The target is LYR motif-containing protein 2 from Aphididae, which may be shown here as a single domain.

Target sequence: MVNKALNLKQFMLRQKSLRLYREFLKTIKNIPLESDRQQFFNWVNEDFKKHKLETDEYCIKSLQKRGEKSLNDLKLNLALSSPKTL

Starting antibody, VH then VL, each chain numbered sequentially from its first residue: VH: QVQLVQSGAEVKKPGSSVKVSCKASGGTFNRYAYSWVRQAPGQGLEWMGGIIPILGVANYAQKFQGRVTITADESTSTAYMELSSLRSEDTAVYYCARDPLGLRVVPSNDEDDEDIWGQGTTVTVSS VL: QSALTQPASVSASPGQSITISCTGTSSDDIGDDFVSWYQQHPGKAPKLLIFDDSNRPSGVSHRFSGSKSGNTASLTISGLQAEDEADYYCSSGIGGVTGVFGTGTKVTVL

Structures and outcomes alike were computed from models and their interface scores; nothing here was measured at the bench.

The first round paired two VL swaps, Phe34Trp and Val97Ala. With Phe34Trp/Val97Ala introduced, the predicted affinity of the binder for the target fell. In the starting design, VL Phe34 in CDR-L1 lay against the target's Lys65, Arg66 and Lys69, while VL Val97 in CDR-L3 touched the target's Leu76. The variant could not be placed reliably, so its new contacts are unknown. Trimming Val97 to alanine probably gave up some nonpolar contact with Leu76, but the two swaps cannot be separated. The starting design remained the parent.

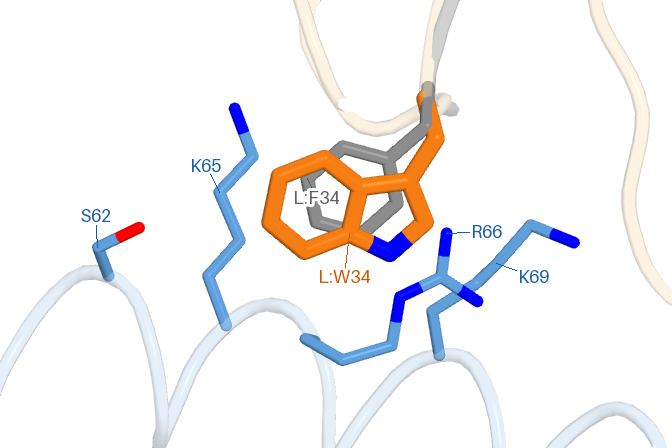
Close-up of VL Phe34Trp, with the old side chain in gray, the new one in orange and the target's Ser62, Lys65, Arg66 and Lys69 in blue, the variant being laid onto the earlier design's pose. The close-ups each come from a single predicted structure, whose polar contacts are dashed; some don't hold up in repeat predictions, and the text doesn't count them.

Next came VH Pro53Arg with VL Asp28Tyr. The pair was computed to be highly favorable for binding, a large gain. VH Pro53, in CDR-H2, had made no lasting contact with the target; Arg53 formed a salt bridge with the target's Asp36. VL residue 28, in CDR-L1, had no lasting contact either as aspartate or as tyrosine, though VL Val97 now also reached the target's Asn77. The new pairing of opposite charges at Asp36 is the likeliest source of the gain, although the swaps were not tested apart. This double variant became the parent.

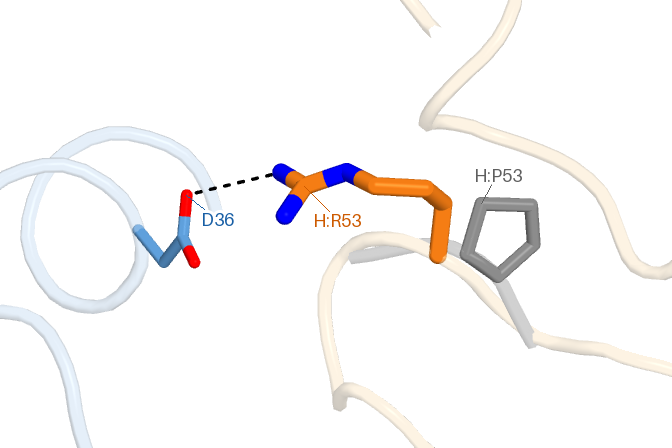
Close-up of VH Pro53Arg with the target's Asp36.

The third round changed VH Arg31Trp and Pro107Tyr. Entry for the Arg31Trp/Pro107Tyr variant of this binder. Predicted verdict: severely impaired binder. In the parent, VH Arg31 of CDR-H1 rested on the target's Trp43 and formed salt bridges with the target's Glu46 and Asp47. VH Pro107, in CDR-H3, leaned on the target's Arg66. No trustworthy placement emerged for the variant. Tryptophan could in principle still stack on Trp43, but it has no positive charge to offer the two acids, which may explain much of the loss. The parent was unchanged.

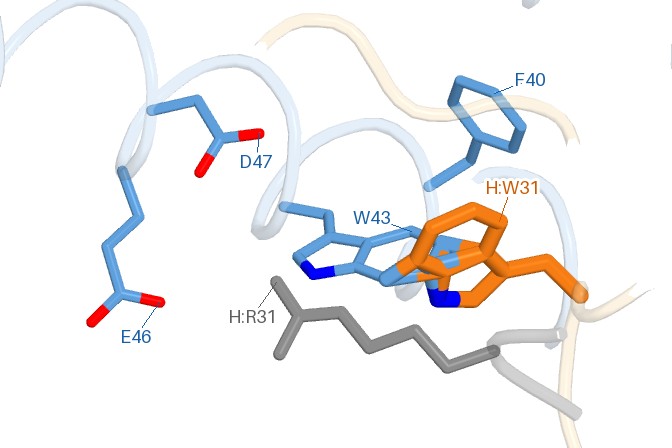
Close-up of VH Arg31Trp with the target's Phe40, Trp43, Glu46 and Asp47.

One swap followed alone, VH Arg31Tyr. Note on Arg31Tyr: predicted binding goes down, and by a large margin. The parent's arginine again had Trp43 beneath it and Glu46 and Asp47 as its charged partners on the target. With tyrosine the model gave no dependable pose, so what replaced those contacts cannot be said. Tyrosine is aromatic and can hydrogen-bond, yet it is normally uncharged; the missing positive charge is again the simplest inference. The parent stayed in place.

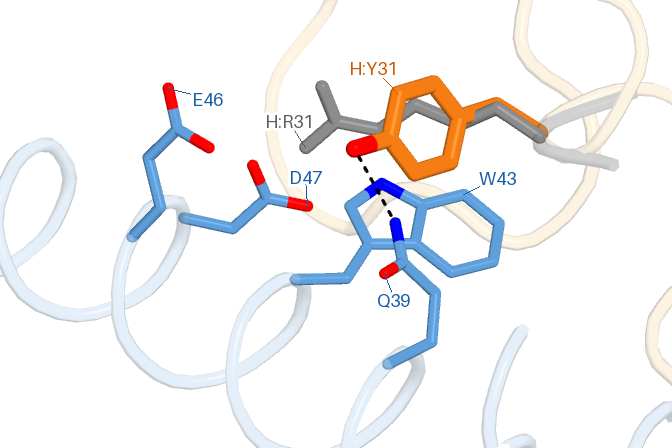
Close-up of VH Arg31Tyr with the target's Gln39, Trp43, Glu46 and Asp47.

VH Arg104Phe, in CDR-H3, was also tried singly. The Arg104Phe variant's modelled grip on the target was about as tight as before. Arg104 had formed a salt bridge with the target's Asp47, and its backbone had hydrogen-bonded to the target's Ser70. Phe104 settled instead among the target's Leu20, Asp47, Phe48, His51, Leu63 and Gly67 as the whole pose shifted. VH Leu103 then touched the target's Phe24 and Asp47, and its backbone took up a hydrogen bond to Ser70. Gained nonpolar contact seems to have offset the lost salt bridge. With no clear advantage, the swap was not carried forward.

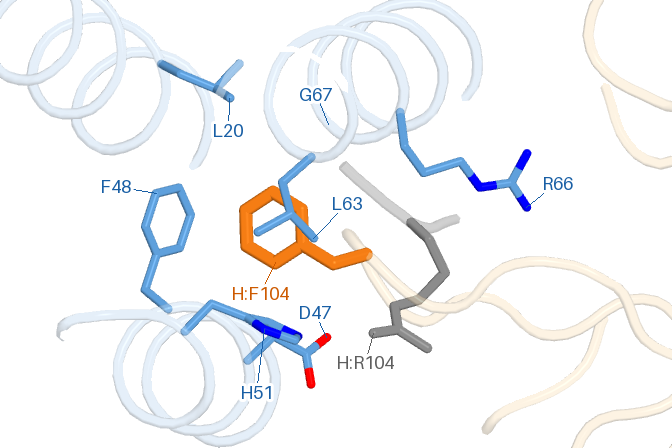
Close-up of VH Arg104Phe with the target's Leu20, Asp47, Phe48, His51, Leu63, Arg66 and Gly67, the old binder being laid onto the new pose.

The sixth round tested VH Ile52Trp in CDR-H2. Adding Ile52Trp to the binder should make binding weaker, according to the prediction. Ile52 had only grazed the target's Asn77. Trp52 spread over the target's Phe40, Leu74 and Asn77, and VH Pro107 gained contact with the target's Leu63, while VL Val97 let go of Asn77. On contacts alone this looks like an improvement, so they do not explain the result; strain from fitting so large a side chain is one possibility. The parent kept its isoleucine.

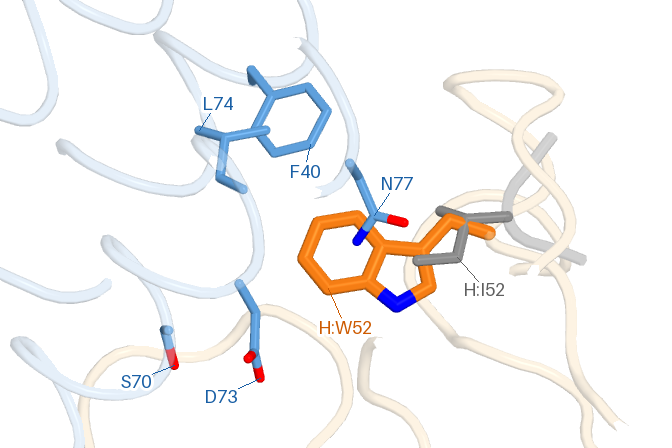
Close-up of VH Ile52Trp with the target's Phe40, Ser70, Asp73, Leu74 and Asn77.

Two VH positions then became proline together, Arg53Pro and Val106Pro. With Arg53Pro/Val106Pro introduced, the predicted affinity of the binder for the target fell steeply. The first swap removed the arginine that had formed a salt bridge with the target's Asp36. The second replaced a CDR-H3 valine that nestled against the target's His51 and Leu63. The variant's pose was too uncertain to read. Loss of the charge pairing at Asp36 probably contributed, but the share owed to each proline is unknown. The parent was retained.

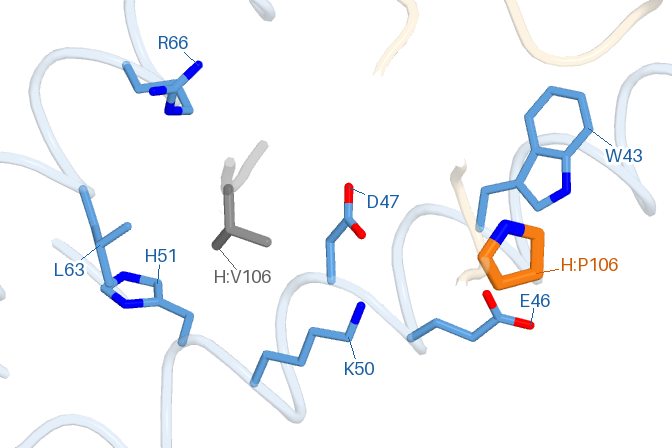
Close-up of VH Val106Pro with the target's Trp43, Glu46, Asp47, Lys50, His51, Leu63 and Arg66, the variant being laid onto the earlier design's pose.

The next pair was VH Asn30Asp and Ile54Tyr. Together they were computed to be strongly unfavorable for binding. Asn30, in CDR-H1, had hydrogen-bonded to the target's Gln39. Ile54, in CDR-H2, had sat against the target's Asp36, Gln39, Phe40 and Trp43. Neither replacement could be assigned contacts with confidence. Tyrosine is larger and more polar than isoleucine, and may not have suited the space beside Phe40 and Trp43; the aspartate's part in the loss cannot be isolated. The parent went forward unaltered.

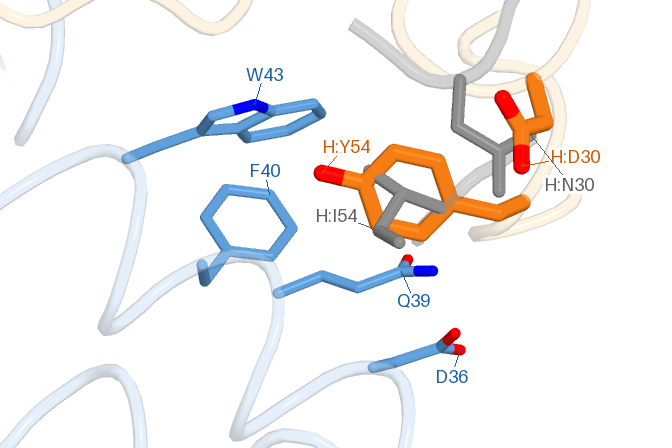
Close-up of VH Ile54Tyr and Asn30Asp with the target's Asp36, Gln39, Phe40 and Trp43.

Round nine took two CDR-H3 swaps, VH Leu101His and Val106Ala. Entry for the Leu101His/Val106Ala variant of this binder. Predicted verdict: impaired binder. Leu101 had brushed the target's Arg66 and Ser70; His101 offered a backbone hydrogen bond to Arg66. Val106 had been lodged against the target's His51 and Leu63, whereas Ala106 made only marginal contact with Asp47, His51, Leu63 and Arg66. VH Val105 also gained a backbone-to-backbone hydrogen bond with the target's Gly67. The smaller side chain at 106 probably left nonpolar surface poorly covered, a loss the new hydrogen bonds did not repay. The parent held.

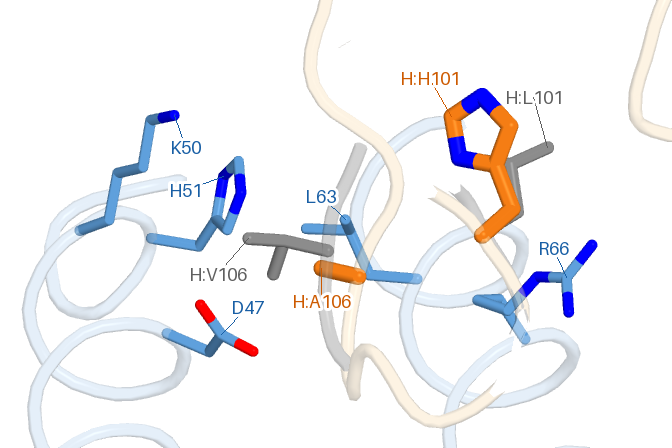
Close-up of VH Val106Ala and Leu101His with the target's Asp47, Lys50, His51, Leu63 and Arg66.

Two arginines were then exchanged for histidine, VH Arg31His and Arg53His. Note on Arg31His/Arg53His: predicted binding goes down sharply. Arg31 had covered the target's Trp43 and paired with Glu46 and Asp47, while Arg53 had paired with Asp36. The model offered no settled arrangement for the double variant. Histidine is shorter than arginine and mostly uncharged near neutral pH, so weakened pairing with the target's acids is a reasonable inference. Both arginines stayed in the parent.

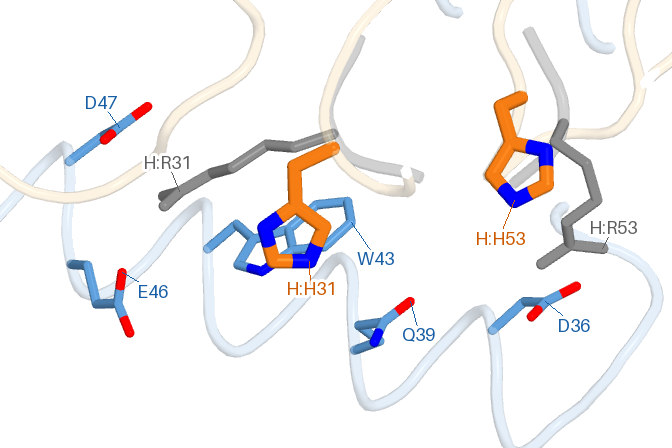
Close-up of VH Arg31His and Arg53His with the target's Asp36, Gln39, Trp43, Glu46 and Asp47, the variant being laid onto the earlier design's pose.

VH Val106Phe came next, by itself. The Val106Phe variant's modelled grip on the target was tighter than before. Where Val106 had met only the target's His51 and Leu63, Phe106 reached Leu20, Asp47, Phe48, His51, Leu63 and Gly67. VH Asn59 also gained contact with the target's Leu80, while VL Phe34 lost its contact with Lys65. The larger aromatic side chain probably buries more nonpolar surface in this part of the target. Since nothing else was changed, the predicted gain belongs to this swap, and the variant became the parent.

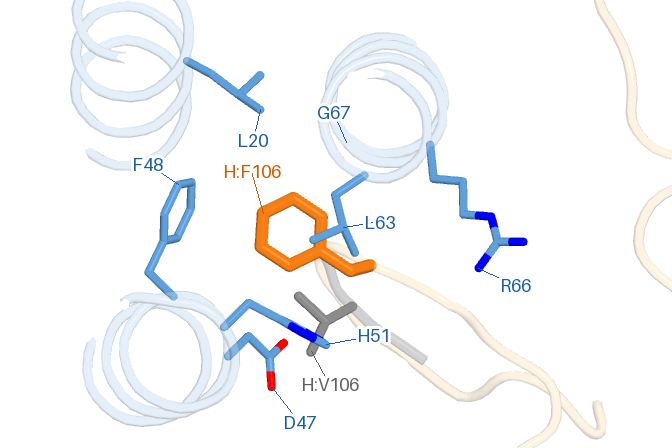
Close-up of VH Val106Phe with the target's Leu20, Asp47, Phe48, His51, Leu63, Arg66 and Gly67.

On that parent, VH Arg104Phe was combined with VL Phe34Asn. Adding the two swaps to the binder should make binding tighter, by the prediction. At VH 104 the backbone hydrogen bond to the target's Ser70 was present before and after. VL Phe34 had lain over the target's Arg66 and Lys69; Asn34 hydrogen-bonded to Lys69 and Asp73. Elsewhere, VH Asn30 touched Trp43, VH Ile52 touched Asn77, and the backbone of VH Pro107 hydrogen-bonded to Arg66, while VL Gly95 lost its backbone hydrogen bond to Asp73. A polar asparagine plausibly suits the charged pair Lys69 and Asp73, but the gain cannot be divided between the swaps. This variant became the new parent.

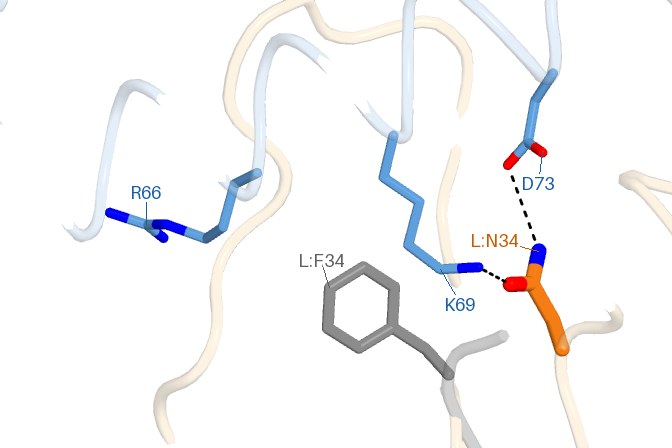
Close-up of VL Phe34Asn with the target's Arg66, Lys69 and Asp73.

VH Ile54Gly and Ser108Glu were then made together. With Ile54Gly/Ser108Glu introduced, the predicted affinity of the binder for the target fell. Ile54 had covered the target's Asp36, Gln39, Phe40 and Trp43; Gly54 merely skimmed Ile31, Asp36 and Trp43. In CDR-H3, Ser108 had lightly touched the target's Arg66, and Glu108 gained a salt bridge with it and a hydrogen bond to His51. VH Leu103 moved onto Trp43, and the framework residue VH Glu74 was no longer close to the like-charged Asp36. Glycine has no side chain to replace the isoleucine's nonpolar contact, which probably outweighed the gains. The parent was kept.

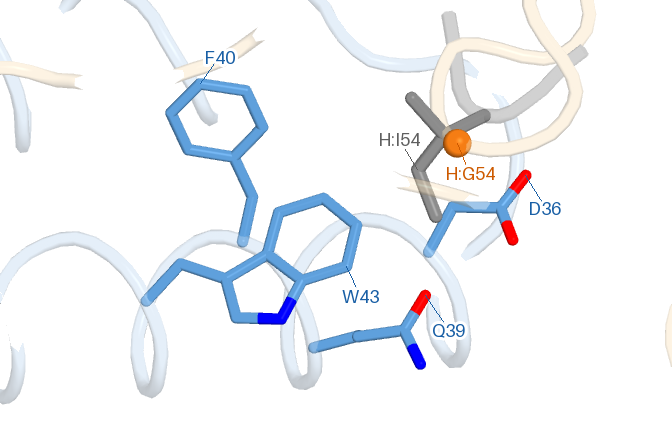
Close-up of VH Ile54Gly with the target's Asp36, Gln39, Phe40 and Trp43.

The following round paired VH Phe106Ile with Ser108Asp. The combination was predicted to be unfavorable for binding. Phe106 had filled the space among the target's Leu20, Asp47, Phe48, His51, Leu63 and Gly67. Ile106 kept contact with Asp47, Phe48, His51 and Leu63, and its backbone hydrogen-bonded to Asp47, but Leu20 and Gly67 were lost. Asp108 formed a salt bridge with the target's Lys50, and VH Pro107 leaned on Arg66. The smaller, non-aromatic side chain at 106 probably filled the site less well, though Asp108 may also have played a part. Phe106 and Ser108 remained in the parent.

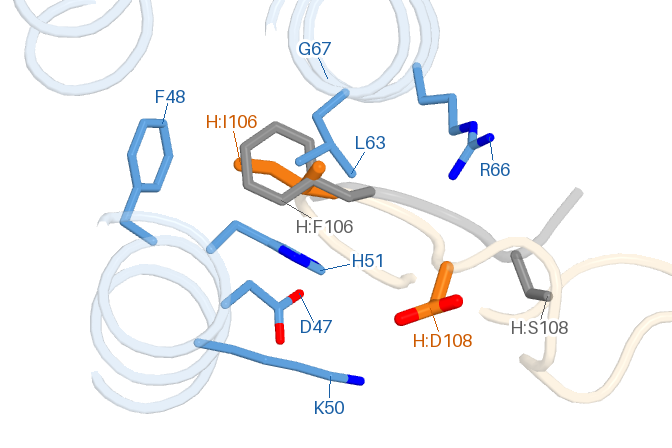
Close-up of VH Phe106Ile and Ser108Asp with the target's Asp47, Phe48, Lys50, His51, Leu63, Arg66 and Gly67.

VH Arg31Tyr returned, now alongside VH Gly56Arg. Entry for the Arg31Tyr/Gly56Arg variant of this binder. Predicted verdict: severely impaired binder. In this parent Arg31 rested on the target's Trp43 and formed a salt bridge with Asp47. Gly56, in CDR-H2, came only fleetingly near the target's Ser82. No reliable pose was obtained, so any contact made by Arg56 is unknown. Losing the charge at position 31 is again a sufficient inference, though Arg56 may have added to the harm. The parent did not change.

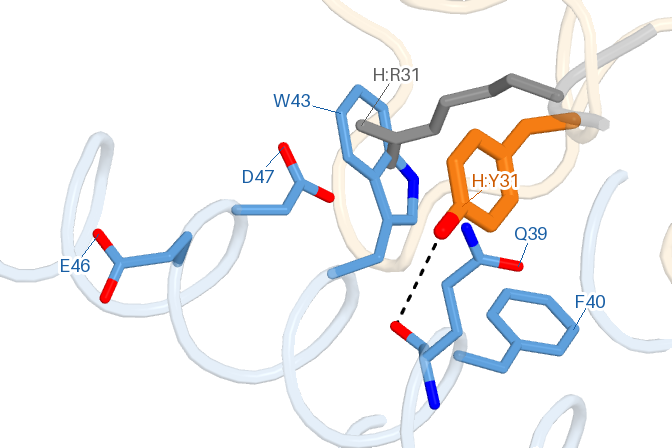
Close-up of VH Arg31Tyr with the target's Gln39, Phe40, Trp43, Glu46 and Asp47.

Arginine was then placed at two VH contact positions, Ile54Arg and Phe106Arg. Note on Ile54Arg/Phe106Arg: predicted binding goes down, again by a large margin. Ile54 had been set against the target's Asp36, Gln39, Phe40 and Trp43, and Phe106 among Leu20, Asp47, Phe48, His51, Leu63 and Gly67. The computed pose of the variant was not dependable. Both sites contain acidic residues, yet they also present nonpolar surface, where a charged side chain is probably costly to bury. Which arginine did more damage is unknown. The parent stood.

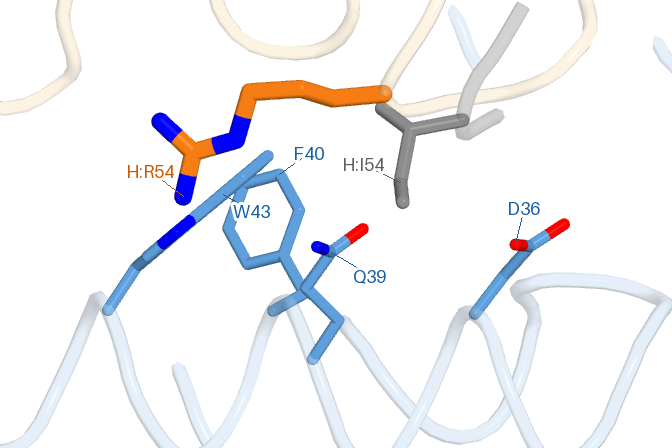
Close-up of VH Ile54Arg with the target's Asp36, Gln39, Phe40 and Trp43, the variant being laid onto the earlier design's pose.

VH Arg31His was next examined alone. The Arg31His variant's modelled grip on the target was looser than before. Arg31 had combined contact with Trp43 and a salt bridge to Asp47. His31 stayed on Trp43 and hydrogen-bonded to it, but the salt bridge was gone. This isolates the cost of histidine here: keeping the aromatic neighbor was evidently not enough, probably because the pairing with the acid was lost. Arginine remained in the parent.

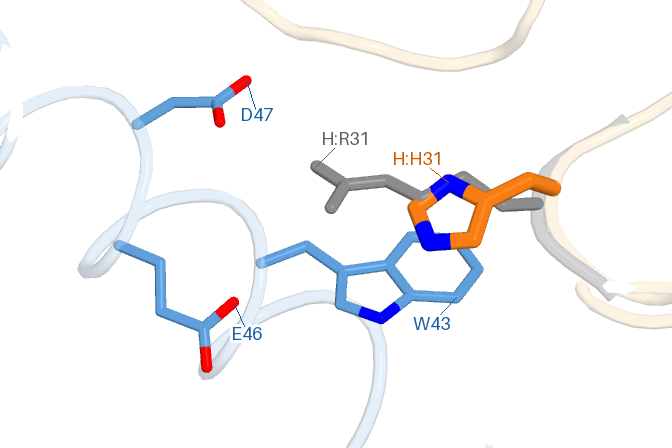
Close-up of VH Arg31His with the target's Trp43, Glu46 and Asp47.

VH Thr28Val and Pro107Glu were tried as a pair. Adding Thr28Val/Pro107Glu to the binder should make binding no different, to within the prediction's resolution. Residue 28, in CDR-H1, made slight contact with the target's Trp43 both as threonine and as valine. At 107, proline's backbone hydrogen bond to the target's Arg66 gave way to faint contact between Glu107 and both His51 and Arg66. Neither position seems to carry much of the interface, though opposing small effects could be hidden in the pair. The swaps were not adopted.

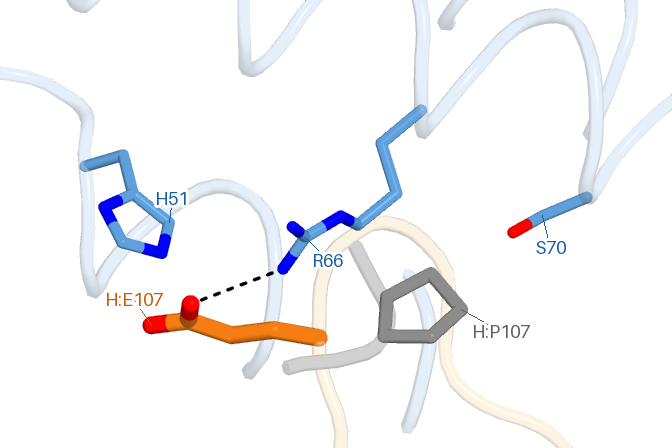
Close-up of VH Pro107Glu with the target's His51, Arg66 and Ser70.

The best design overall was therefore the parent set by VH Arg104Phe with VL Phe34Asn, which also carries VH Pro53Arg, VH Val106Phe and VL Asp28Tyr. It was predicted to bind far better than the starting antibody.

Final antibody, VH then VL: VH: QVQLVQSGAEVKKPGSSVKVSCKASGGTFNRYAYSWVRQAPGQGLEWMGGIIRILGVANYAQKFQGRVTITADESTSTAYMELSSLRSEDTAVYYCARDPLGLFVFPSNDEDDEDIWGQGTTVTVSS VL: QSALTQPASVSASPGQSITISCTGTSSYDIGDDNVSWYQQHPGKAPKLLIFDDSNRPSGVSHRFSGSKSGNTASLTISGLQAEDEADYYCSSGIGGVTGVFGTGTKVTVL

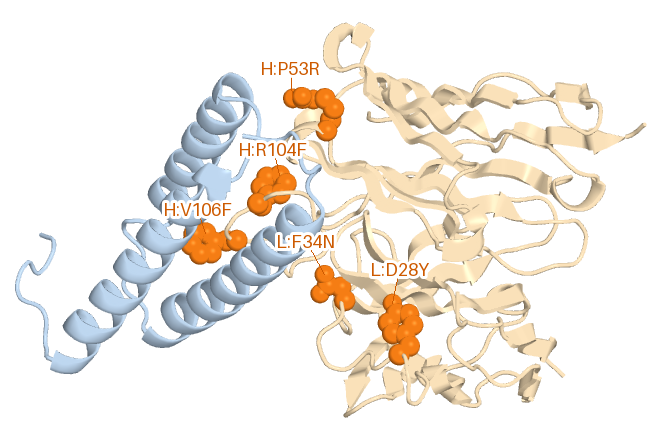
The whole final complex, with the target in pale blue, the binder in pale orange and the side chains that differ from the start as orange spheres.

Taken together, the predictions favor a binder that meets this target with positive charge at its acidic edge and nonpolar bulk beside it. VH 31 is the clearest case: arginine serves both Trp43 and the nearby acids, and tyrosine or histidine alone was predicted to be worse. At VH 53, arginine facing Asp36 is favored, with some doubt, because every test there came with another swap.

VH 106 calls for a large aromatic side chain. Phenylalanine improved on valine by itself, while alanine, isoleucine, proline and arginine all fared worse in company with other changes. VH 54 appears to need a mid-sized nonpolar side chain such as isoleucine; glycine, tyrosine and arginine each appeared in losing pairs. At VH 52, tryptophan is best avoided, however generous its contacts look.

Other positions are less settled. VH 104 accepts phenylalanine in place of arginine, and VL 34 may prefer asparagine, able to hydrogen-bond with Lys69 and Asp73, but their joint gain was never divided. Acidic side chains at VH 108 formed salt bridges without rescuing the variants that carried them. The broader lesson is that a new contact is worth having only if it does not cost the nonpolar packing and charge pairing already in place.